The binder covers a patch of a GDSL family lipase from Bacillota where loops and short helical stretches meet. Tyrosines and other nonpolar side chains lie there among serines, glycines and aspartates, offering a mix of packing surfaces, charges and exposed backbone.

Target sequence: MPTIVALGDSITYGYPFTPDVSWVERLRRETGWKVINSGVSGDTFDDMALRLETDVFTHKPDIVILMGGTNDVYVGLSQPRIQKSFKAIIDALEAENIKIIVGIPLPVDDATERPLQLWRSWLRQFCEDKGIAIIDFHQDFMDERGKMKEDLFLDGCHPRVKGYEIMGERVIKSLAELDLLIRKS

Starting binder, a 90-residue minibinder: MEYNLHALLVERIAAKAERLGGKVKVDLEFGDKKVKVKFDWKEYQKMTDEERTEYVKSKKRKLKEAVDYARSQGYTNEEIFKIHQEALNA

Folding the sequences together gives this model.
């Protein structure tokens, strides 16, 4: 039974709700595994890197599910700068022999979506090139016309409870497809 | 891209208040403009979801004025973020 740490920002935490609403809690309840929610609202990748010891390594995880970049874009960091801080986390996790799974972040409803889509595109290519598994949370929030499903969001960025439920279903399905789950009953 | 920065800054204040389990007061200064934002985690925990939404909205409105002023004075988003980060960690 693996120990999993979910490292991320507000959408890992379950903001604006409590962590009980997060997709991370859904994963913990469905598996009975040790799953730690290490989401911190507003975090950039630099912020996450600074708390690796206290929020990740102390738990001795087998797997880290890493998701972020949205806040980095909001604060105006360049794509190369975001890539650099993300890679620093990847390198630190690999040095500890931790398996990495990357979450592809949700859409947003404003101009930030343009650089965020560039981030998602780079991220998909990077993970493919390195053989890092992804959980594509983004796809479930897009309709068949390629438009964001705005009714799943509170404020154009943060999911409603229903949105977090959809993410919970996605993480379970994705881990099963990666042959990481032993299904109950 | 520029118009959601104040929301992010509130999220960061709230996250620190949660980790401290208490009150956070952030004193922002952009040239001559001074703005104080407080977040009380213990009171926030007692709120309903609707009350929490309104509590956060009030903080966003206060920060929006400060961010708009800073932008009018030529500050970039990254500079505003750095000043906020320093004030948050003071």
């Amino acid at each position: 039974m693996p120990t999993i740490v979910a490292l991320g920002d507000s959408i890992t935490y379950g903001y604006p709700f409590t962590p009980d609403v997060s997709w991370v809690e859904r994963l913990r309840r469905e598996t009975g595994w040790k799953v730690i929610n290490s989401g911190v609202s507003g975090d950039t990748f630099d912020d996450m890197a600074l708390r690796l010891e206290t929020d990740v390594f102390t738990h001795k995880p087998d797997i880290v599910i890493l998701m972020g970049g949205t806040n980095d874009v909001y604060v105006g960091l360049s794509q190369p700068r975001i890539q650099k801080s993300f890679k620093a986390i990847i390198d630190a996790l690999e040095a500890e022999n931790i398996k990495i799974i990357v979450g592809i972040p949700l859409p947003v409803d404003d101009a930030t979506e343009r650089p965020l889509q560039l981030w998602r595109s780079w991220l998909r290519q990077f993970c493919e090139d390195k053989g890092i598994a992804i959980i594509d949370f983004h796809q479930d929030f897009m309709d068949e016309r390629g438009k964001m499903k705005e009714d799943l969001f509170l404020d154009g960025c943060h999911p409603r409870v229903k949105g977090y439920e959809i993410m919970g279903e996605r993480v379970i399905k994705s881990l099963a497809e990666l042959d990481l789950l032993i299904r109950k009953s | 891209m520029e118009y959601n920065l104040h929301a992010l800054l509130v999220e960061r204040i709230a996250a620190k208040a949660e980790r401290l389990g208490g009150k956070v007061k952030v004193d922002l200064e952009f040239g001559d403009k001074k703005v104080k934002v407080k977040f009380d985690w213990k009171e926030y925990q007692k709120m309903t979801d609707e009350e929490r939404t309104e509590y956060v909205k009030s903080k966003k409105r206060k920060l929006k004025e400060a961010v708009d002023y800073a932008r009018s004075q030529g500050y970039t988003n990254e500079e505003i973020f750095k000043i906020h980060q320093e004030a948050l960690n003071a």

All structures and binding outcomes here are computed predictions, and none comes from an assay. Each round edits the parent, the best design so far, which stays in place unless a variant beats it. Edited residues always belong to the binder.

Round 1. Binder Ala15, in helix 1, grazes target Val40 and Ser41, while Asp49, in helix 3, has no stable partner. Do Ala15→Leu and Asp49→Leu strengthen, weaken or preserve predicted binding?

Result: They weaken it greatly. The variant cannot be placed reliably on the target. Leucine may be too bulky at position 15, though either edit could be responsible.

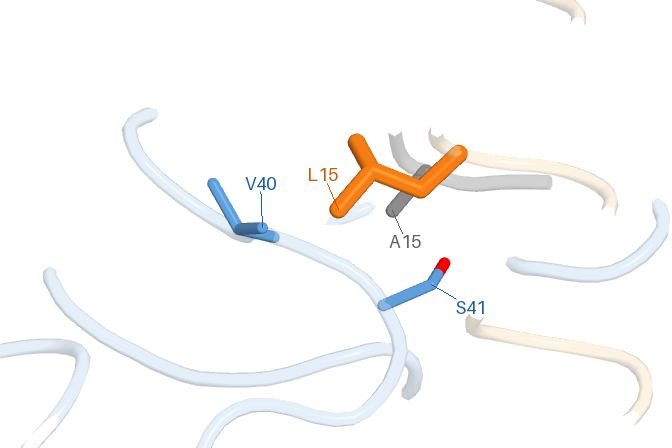
Ala15→Leu beside target Val40 and Ser41, with the old side chain gray, the new one orange and target residues blue. In every panel, a dashed line is a polar contact in that particular model; the discussion ignores those that don't recur across predictions.

Round 2. Binder Met1, in the opening loop, makes no lasting contact, and Leu8, in helix 1, rests against target Gly42 and Asn71. Would Met1→Glu and Leu8→Ala disrupt modelled binding?

Result: Yes, predicted binding suffers. The binder shifts, Glu1 pairs with target Arg114, and Ala8 meets target Tyr74 instead. Alanine probably leaves empty some space that leucine fills.

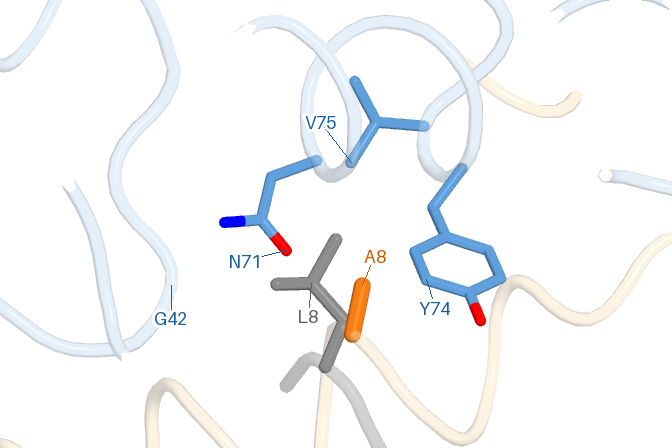
Leu8→Ala with target Gly42, Asn71, Tyr74 and Val75.

Round 3. Binder Glu11, in helix 1, lies against target Tyr15 and Ser41 and hydrogen-bonds to His158; Ala15 skims target Val40 and Ser41. Is the variant with Glu11→Asp and Ala15→Ile predicted to improve on the parent?

Result: No, it is a large step backward, with no dependable modelled pose. Aspartate may fall short of the histidine, and branched isoleucine may crowd the surface.

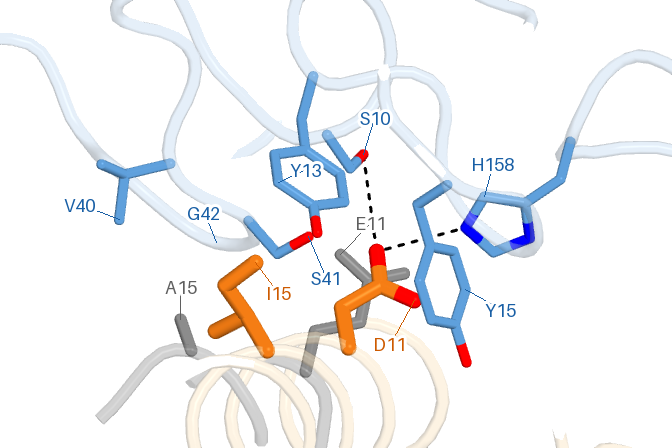
Glu11→Asp and Ala15→Ile near target Tyr15, Val40, Ser41 and His158.

Round 4. Binder Glu11 reaches target Tyr15, Ser41 and His158. Glu78, in helix 4, touches target Leu77 and bonds backbone to backbone with Val75. True or false: Glu11→Lys and Glu78→Phe change predicted binding very little.

Result: False; it deteriorates. Phe78 keeps the old contacts, while Lys11 retains target Tyr15 and His158 but loses Ser41. The charge reversal at position 11 is the likelier cause.

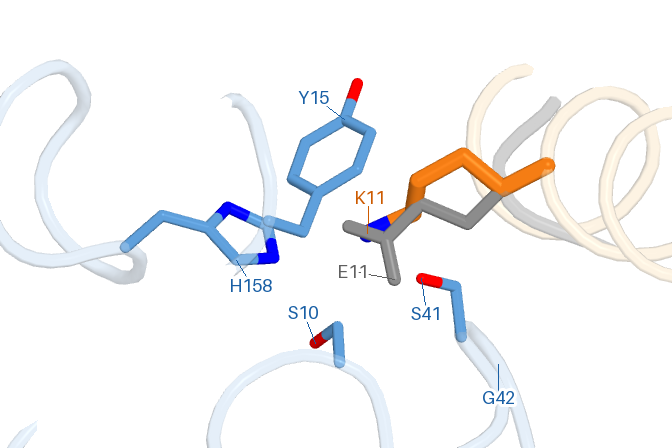
Glu11→Lys with target Tyr15, Ser41 and His158.

Round 5. Binder Arg12, in helix 1, lies over target Gly42, hydrogen-bonds to its backbone and forms a salt bridge with Asp47. Phe81, in helix 4, covers target Thr44 and Val75. Would Arg12→Ile and Phe81→Leu make predicted binding worse or better?

Result: Much worse. No convincing pose emerges. Isoleucine cannot supply arginine's polar bonds, and leucine offers less surface than phenylalanine, so both may contribute.

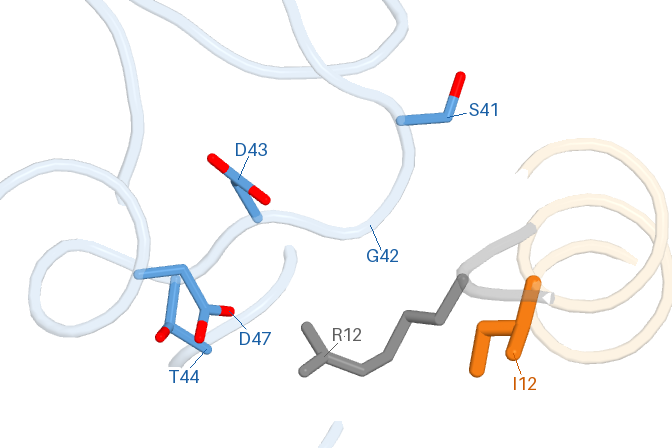
Arg12→Ile near target Gly42, Thr44 and Asp47.

Round 6. Binder Arg19, in helix 1, pairs with target Asp55 but also sits near the like charge of Arg51. Binder Asp49 has no settled partner. How do Arg19→Gln and Asp49→Asn change modelled binding?

Result: They boost it greatly, and this variant becomes the parent. Gln19 makes no regular contact, Asn49 settles against target Phe17, and binder Glu11 gains a hydrogen bond to target Ser10. Relief of repulsion may outweigh the lost salt bridge, and a neutral amide may suit the aromatic neighbour, but neither edit is tested alone.

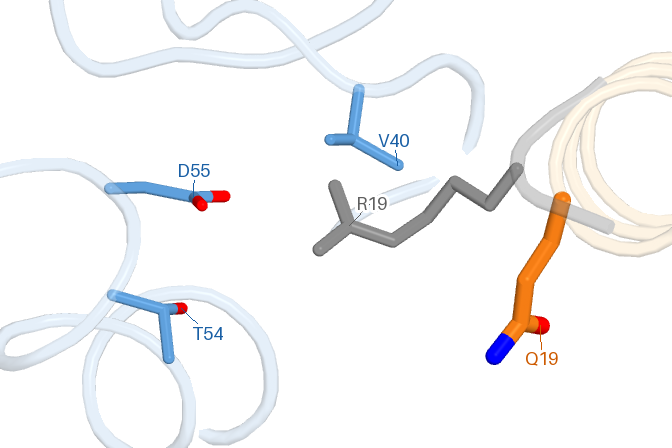
Arg19→Gln near target Val40, Thr54 and Asp55.

Round 7. Binder Leu8 now touches target Gly42, Asn71 and Tyr74, and Ala15 rests on target Ser41. Do Leu8→Phe and Ala15→Arg strengthen, weaken or preserve binding?

Result: They weaken it sharply, by this estimate. Phe8 adds target Val75, and Arg15 adds Val40 and a salt bridge to Asp43. However, binder Arg12 stops packing against target Gly42, and binder Glu78 loses its backbone bond. The extra bulk may pry neighbouring contacts apart.

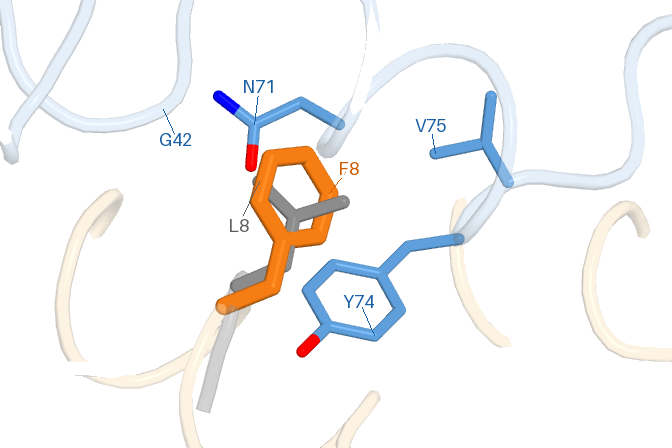
Leu8→Phe with target Gly42, Asn71, Tyr74 and Val75.

Round 8. Binder Trp41, in helix 2, brushes target Tyr13, and Arg52, in helix 3, lightly meets target Pro16, Phe17 and Thr18. Would Trp41→Ser and Arg52→Trp disrupt predicted binding?

Result: Yes, severely. The binder moves, its Ser41 has no stable contact, and Trp52 only grazes target Pro16. So little direct contact is lost that the cause may lie in the binder's own packing.

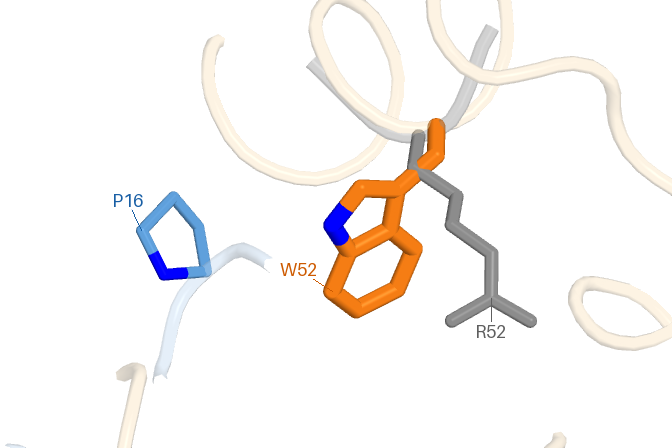
Arg52→Trp beside target Pro16, with the parent overlaid on the variant's pose.

Round 9. Binder Val10, in helix 1, just reaches target Tyr15, and Lys60, in helix 3, forms a salt bridge with target Asp155. Are Val10→Ile and Lys60→Val predicted to be an improvement?

Result: No, roughly equal, so the parent stays. Ile10 remains marginal and Val60 loses the bridge, while binder Lys57 engages target Leu154. The bridge appears dispensable, perhaps because that new contact compensates.

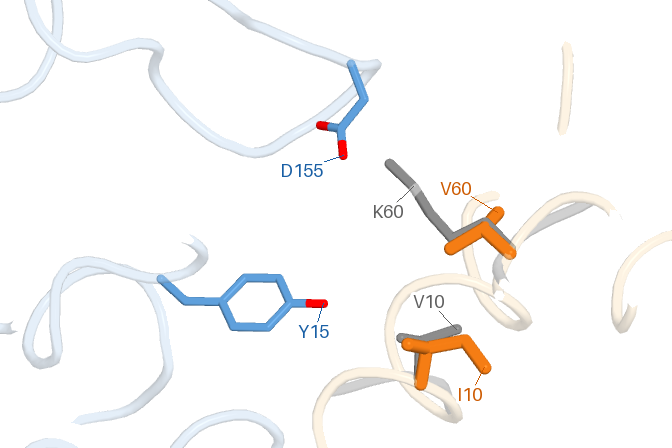
Val10→Ile and Lys60→Val with target Tyr15 and Asp155.

Round 10. Binder Ala15 sits against target Ser41, and Arg52 skims target Pro16, Phe17 and Thr18. True or false: Ala15→Asn and Arg52→Asn change computed binding very little.

Result: False; it deteriorates badly. Asn15 only brushes target Val40 and Ser41. Asn52 hydrogen-bonds to the backbone of target Pro16, but binder Val56 loses its contact with that proline. Position 15 may lack room for anything larger than alanine.

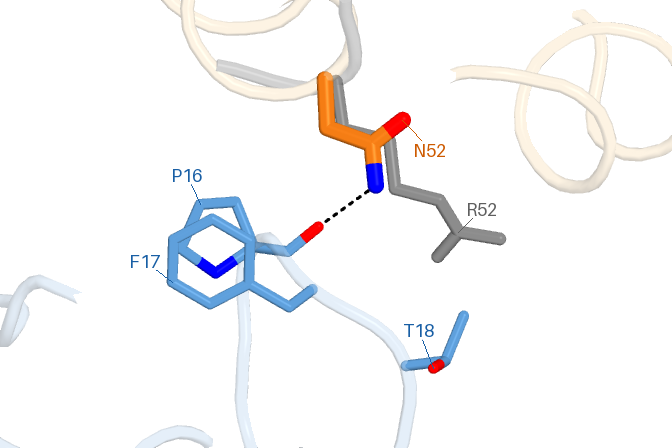
Arg52→Asn near target Pro16, Phe17 and Thr18.

Round 11. Binder Asn4, in the opening loop, touches target Tyr74 and bonds through its backbone to Asp110. Arg12 holds target Gly42 and Asp47. Would Asn4→Leu and Arg12→Phe make modelled binding worse or better?

Result: Far worse. Leu4 contacts target Tyr74, Asp110 and Cys157 without the backbone bond. Phe12 still covers target Gly42 but makes no polar bonds, and binder Leu8 leaves target Gly42 and Asn71. Nonpolar contact seems a poor substitute here.

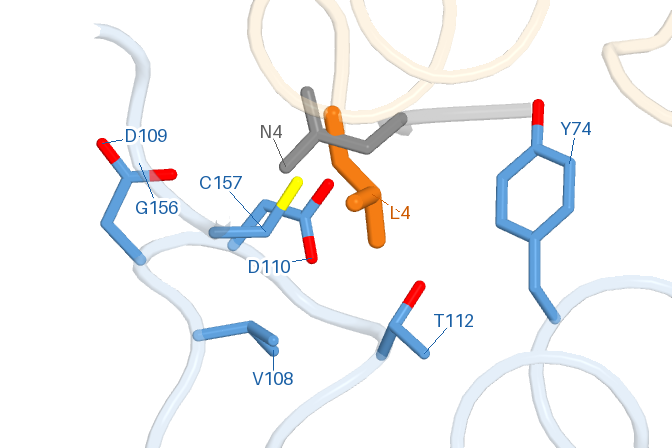
Asn4→Leu with target Tyr74, Asp110 and Cys157.

Round 12. Binder Tyr3, in the opening loop, leans on target Ala111, and Val10 grazes target Tyr15. How do Tyr3→Phe and Val10→Ala change predicted binding?

Result: They leave it about as is, and are not carried forward. Phe3 touches target Ala111 and Thr112, while Ala10 stays peripheral. Neither the tyrosine hydroxyl nor the size at position 10 appears important.

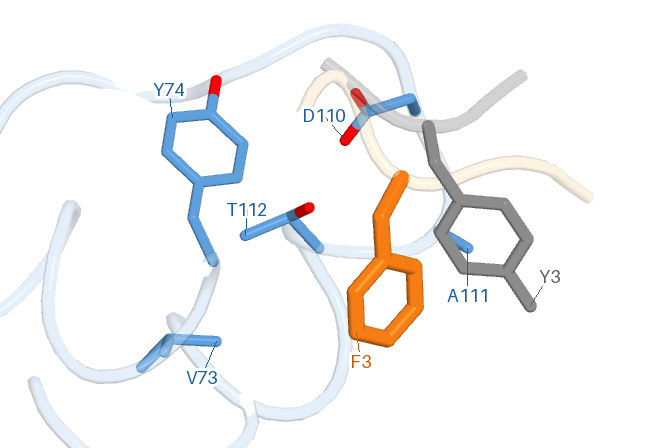
Tyr3→Phe beside target Ala111 and Thr112.

Round 13. Binder Arg12 bonds to target Gly42 and Asp47, and Asn77, in helix 4, hydrogen-bonds to the backbone of target Tyr74. Do Arg12→Phe and Asn77→Asp strengthen, weaken or preserve binding?

Result: They weaken it greatly, by this estimate. Phe12 again keeps only its packing against target Gly42, and Asp77 finds no stable partner. Both edits remove hydrogen-bond donors, which the target's backbone carbonyls probably need.

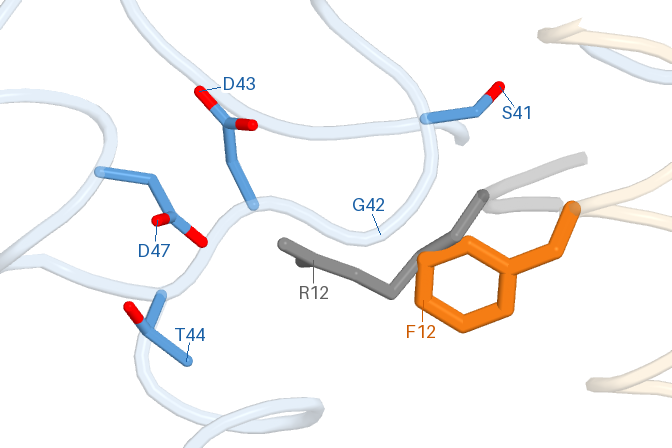
Arg12→Phe near target Gly42 and Asp47.

Round 14. Binder Arg12 spans target Gly42 and Asp47, while Glu18, in helix 1, lies against target Tyr13 and hydrogen-bonds to it. Would Arg12→His and Glu18→Asp disrupt predicted binding?

Result: Yes, heavily. His12 preserves the contacts with target Gly42 but not the salt bridge. Asp18 keeps its hydrogen bond but loses the packing. Shorter side chains seem to do only part of each job.

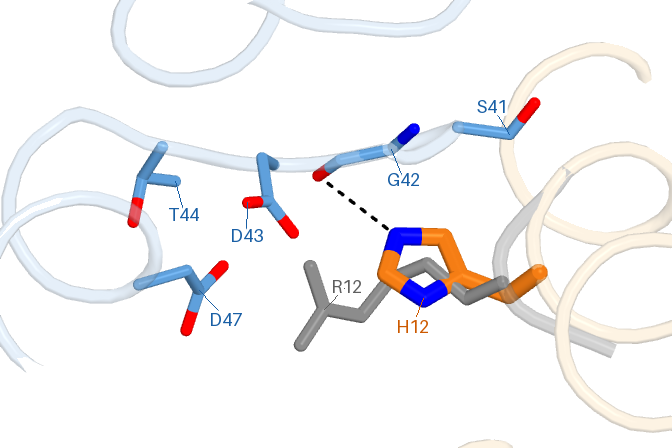
Arg12→His near target Gly42 and Asp47.

Round 15. Binder Leu8 nestles against target Gly42, Asn71 and Tyr74, and Asn49 touches target Phe17. Are Leu8→Tyr and Asn49→Tyr predicted to improve on the parent?

Result: No, they are a large step backward. Tyr8 adds target Val75 and a hydrogen bond to the Gly42 backbone. Tyr49 adds target Val21 and Val161, while binder Val56 loses target Pro16. The contacts do not explain so large a drop, though the rings may be too big.

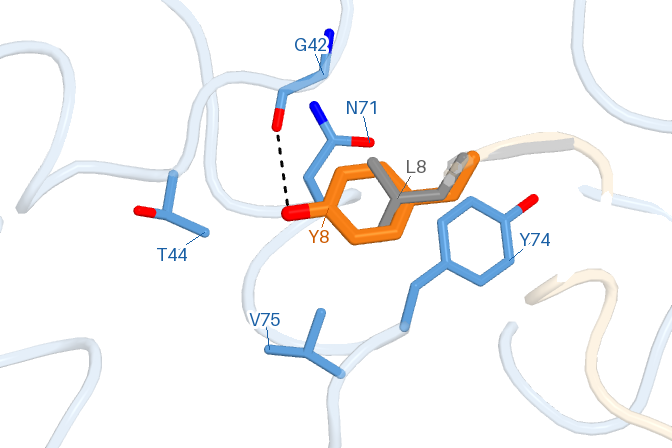
Leu8→Tyr with target Gly42, Asn71, Tyr74 and Val75.

Round 16. Binder Tyr3 rests on target Ala111, and Glu18 both touches and hydrogen-bonds to target Tyr13. True or false: Tyr3→Met and Glu18→Ile change modelled binding very little.

Result: False; it declines. Met3 contacts target Ala111 and Thr112, as phenylalanine does harmlessly in round 12. Ile18 still touches target Tyr13 but cannot hydrogen-bond, making it the likelier cause.

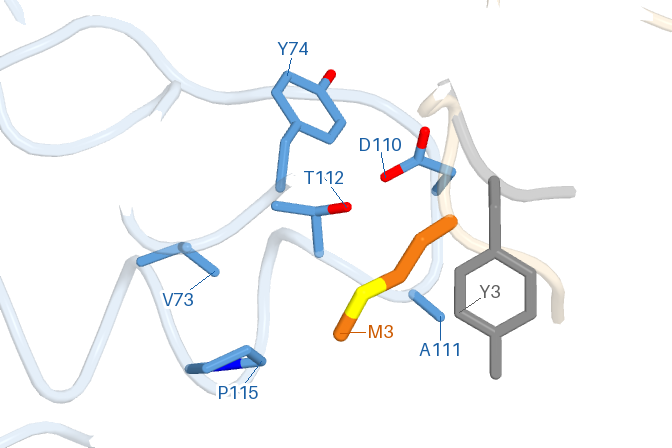
Tyr3→Met beside target Ala111 and Thr112.

Round 17. Binder Tyr3 lies against target Ala111, while Asn4 touches target Tyr74 and makes a backbone bond to Asp110. Would Tyr3→Asn and Asn4→His make predicted binding worse or better?

Result: Better, and this variant becomes the parent. Asn3 lies against target Tyr74 and hydrogen-bonds to its backbone and to Thr112. His4 keeps the old contacts, packs against target Asp110 and Cys157, and adds hydrogen bonds to Asp109 and Asp110. Polar side chains appear to suit this acidic edge, though the credit cannot be divided.

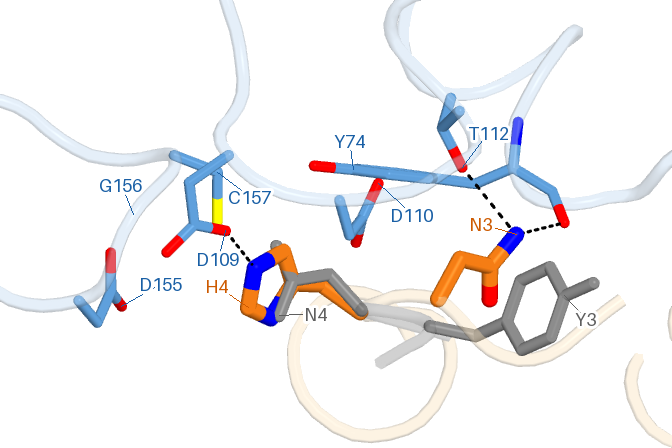
Tyr3→Asn and Asn4→His with target Tyr74, Asp109, Asp110, Thr112 and Cys157.

Round 18. Binder Glu18 engages target Tyr13, and Arg52 now rests against target Phe17. How do Glu18→Pro and Arg52→Tyr change computed binding?

Result: They erode it severely. Pro18 loses the tyrosine and probably distorts helix 1, since proline lacks the backbone hydrogen that a helix uses. Tyr52 trades target Phe17 for Pro16.

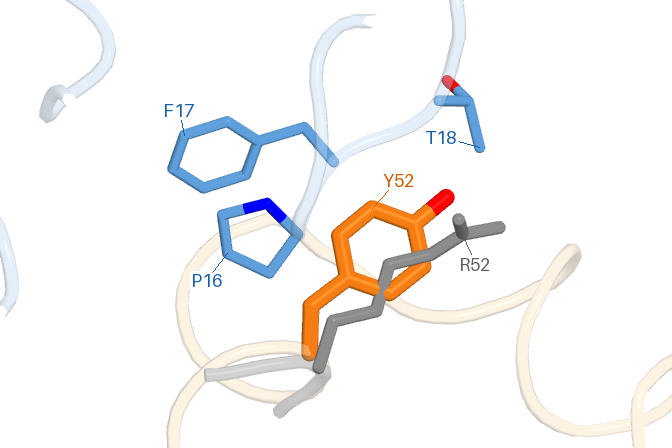
Arg52→Tyr near target Pro16, Phe17 and Thr18.

The best design overall comes from round 17 and carries Tyr3→Asn, Asn4→His, Arg19→Gln and Asp49→Asn. It is predicted to bind far better than the start, with a confidently modelled interface.

Final sequence: MENHLHALLVERIAAKAEQLGGKVKVDLEFGDKKVKVKFDWKEYQKMTNEERTEYVKSKKRKLKEAVDYARSQGYTNEEIFKIHQEALNA

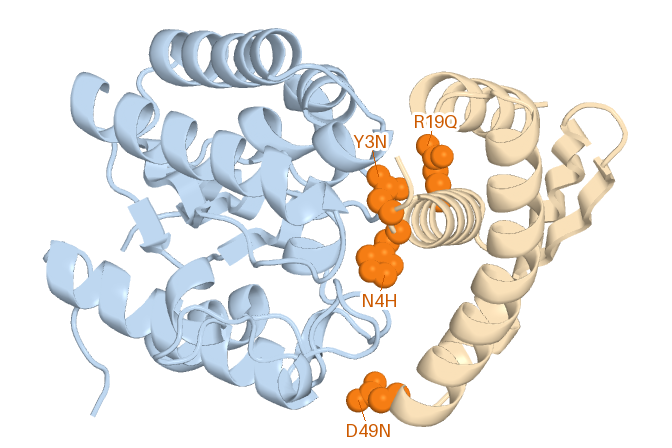
The whole final complex, with the target pale blue, the binder pale orange and side chains that differ from the start as orange spheres.

Because every edit comes paired with another, preferences at single positions remain inferences. The predictions favor an interface centred on binder helix 1. Its Glu11 supplies a long acidic side chain to target Ser10, Gly42 and His158, its Arg12 a long positive donor to target Gly42 and Asp47, and its Glu18 both packing and a hydrogen bond to target Tyr13. Binder position 8 does best with medium-sized leucine, and position 15 with small alanine.

Around this centre, the predictions favor polar Asn3 and His4 in the binder's opening loop and neutral amides at positions 19 and 49. They also favor keeping binder Arg52 by target Phe17, and binder Asn77 and Phe81 by target Tyr74 and Val75. Binder positions 10 and 60 look tolerant. The changes to avoid are aromatic rings at 8 or 52, added bulk at 15, and shortening or removing the charged side chains at 11, 12 and 18, even when the variant gains contacts elsewhere.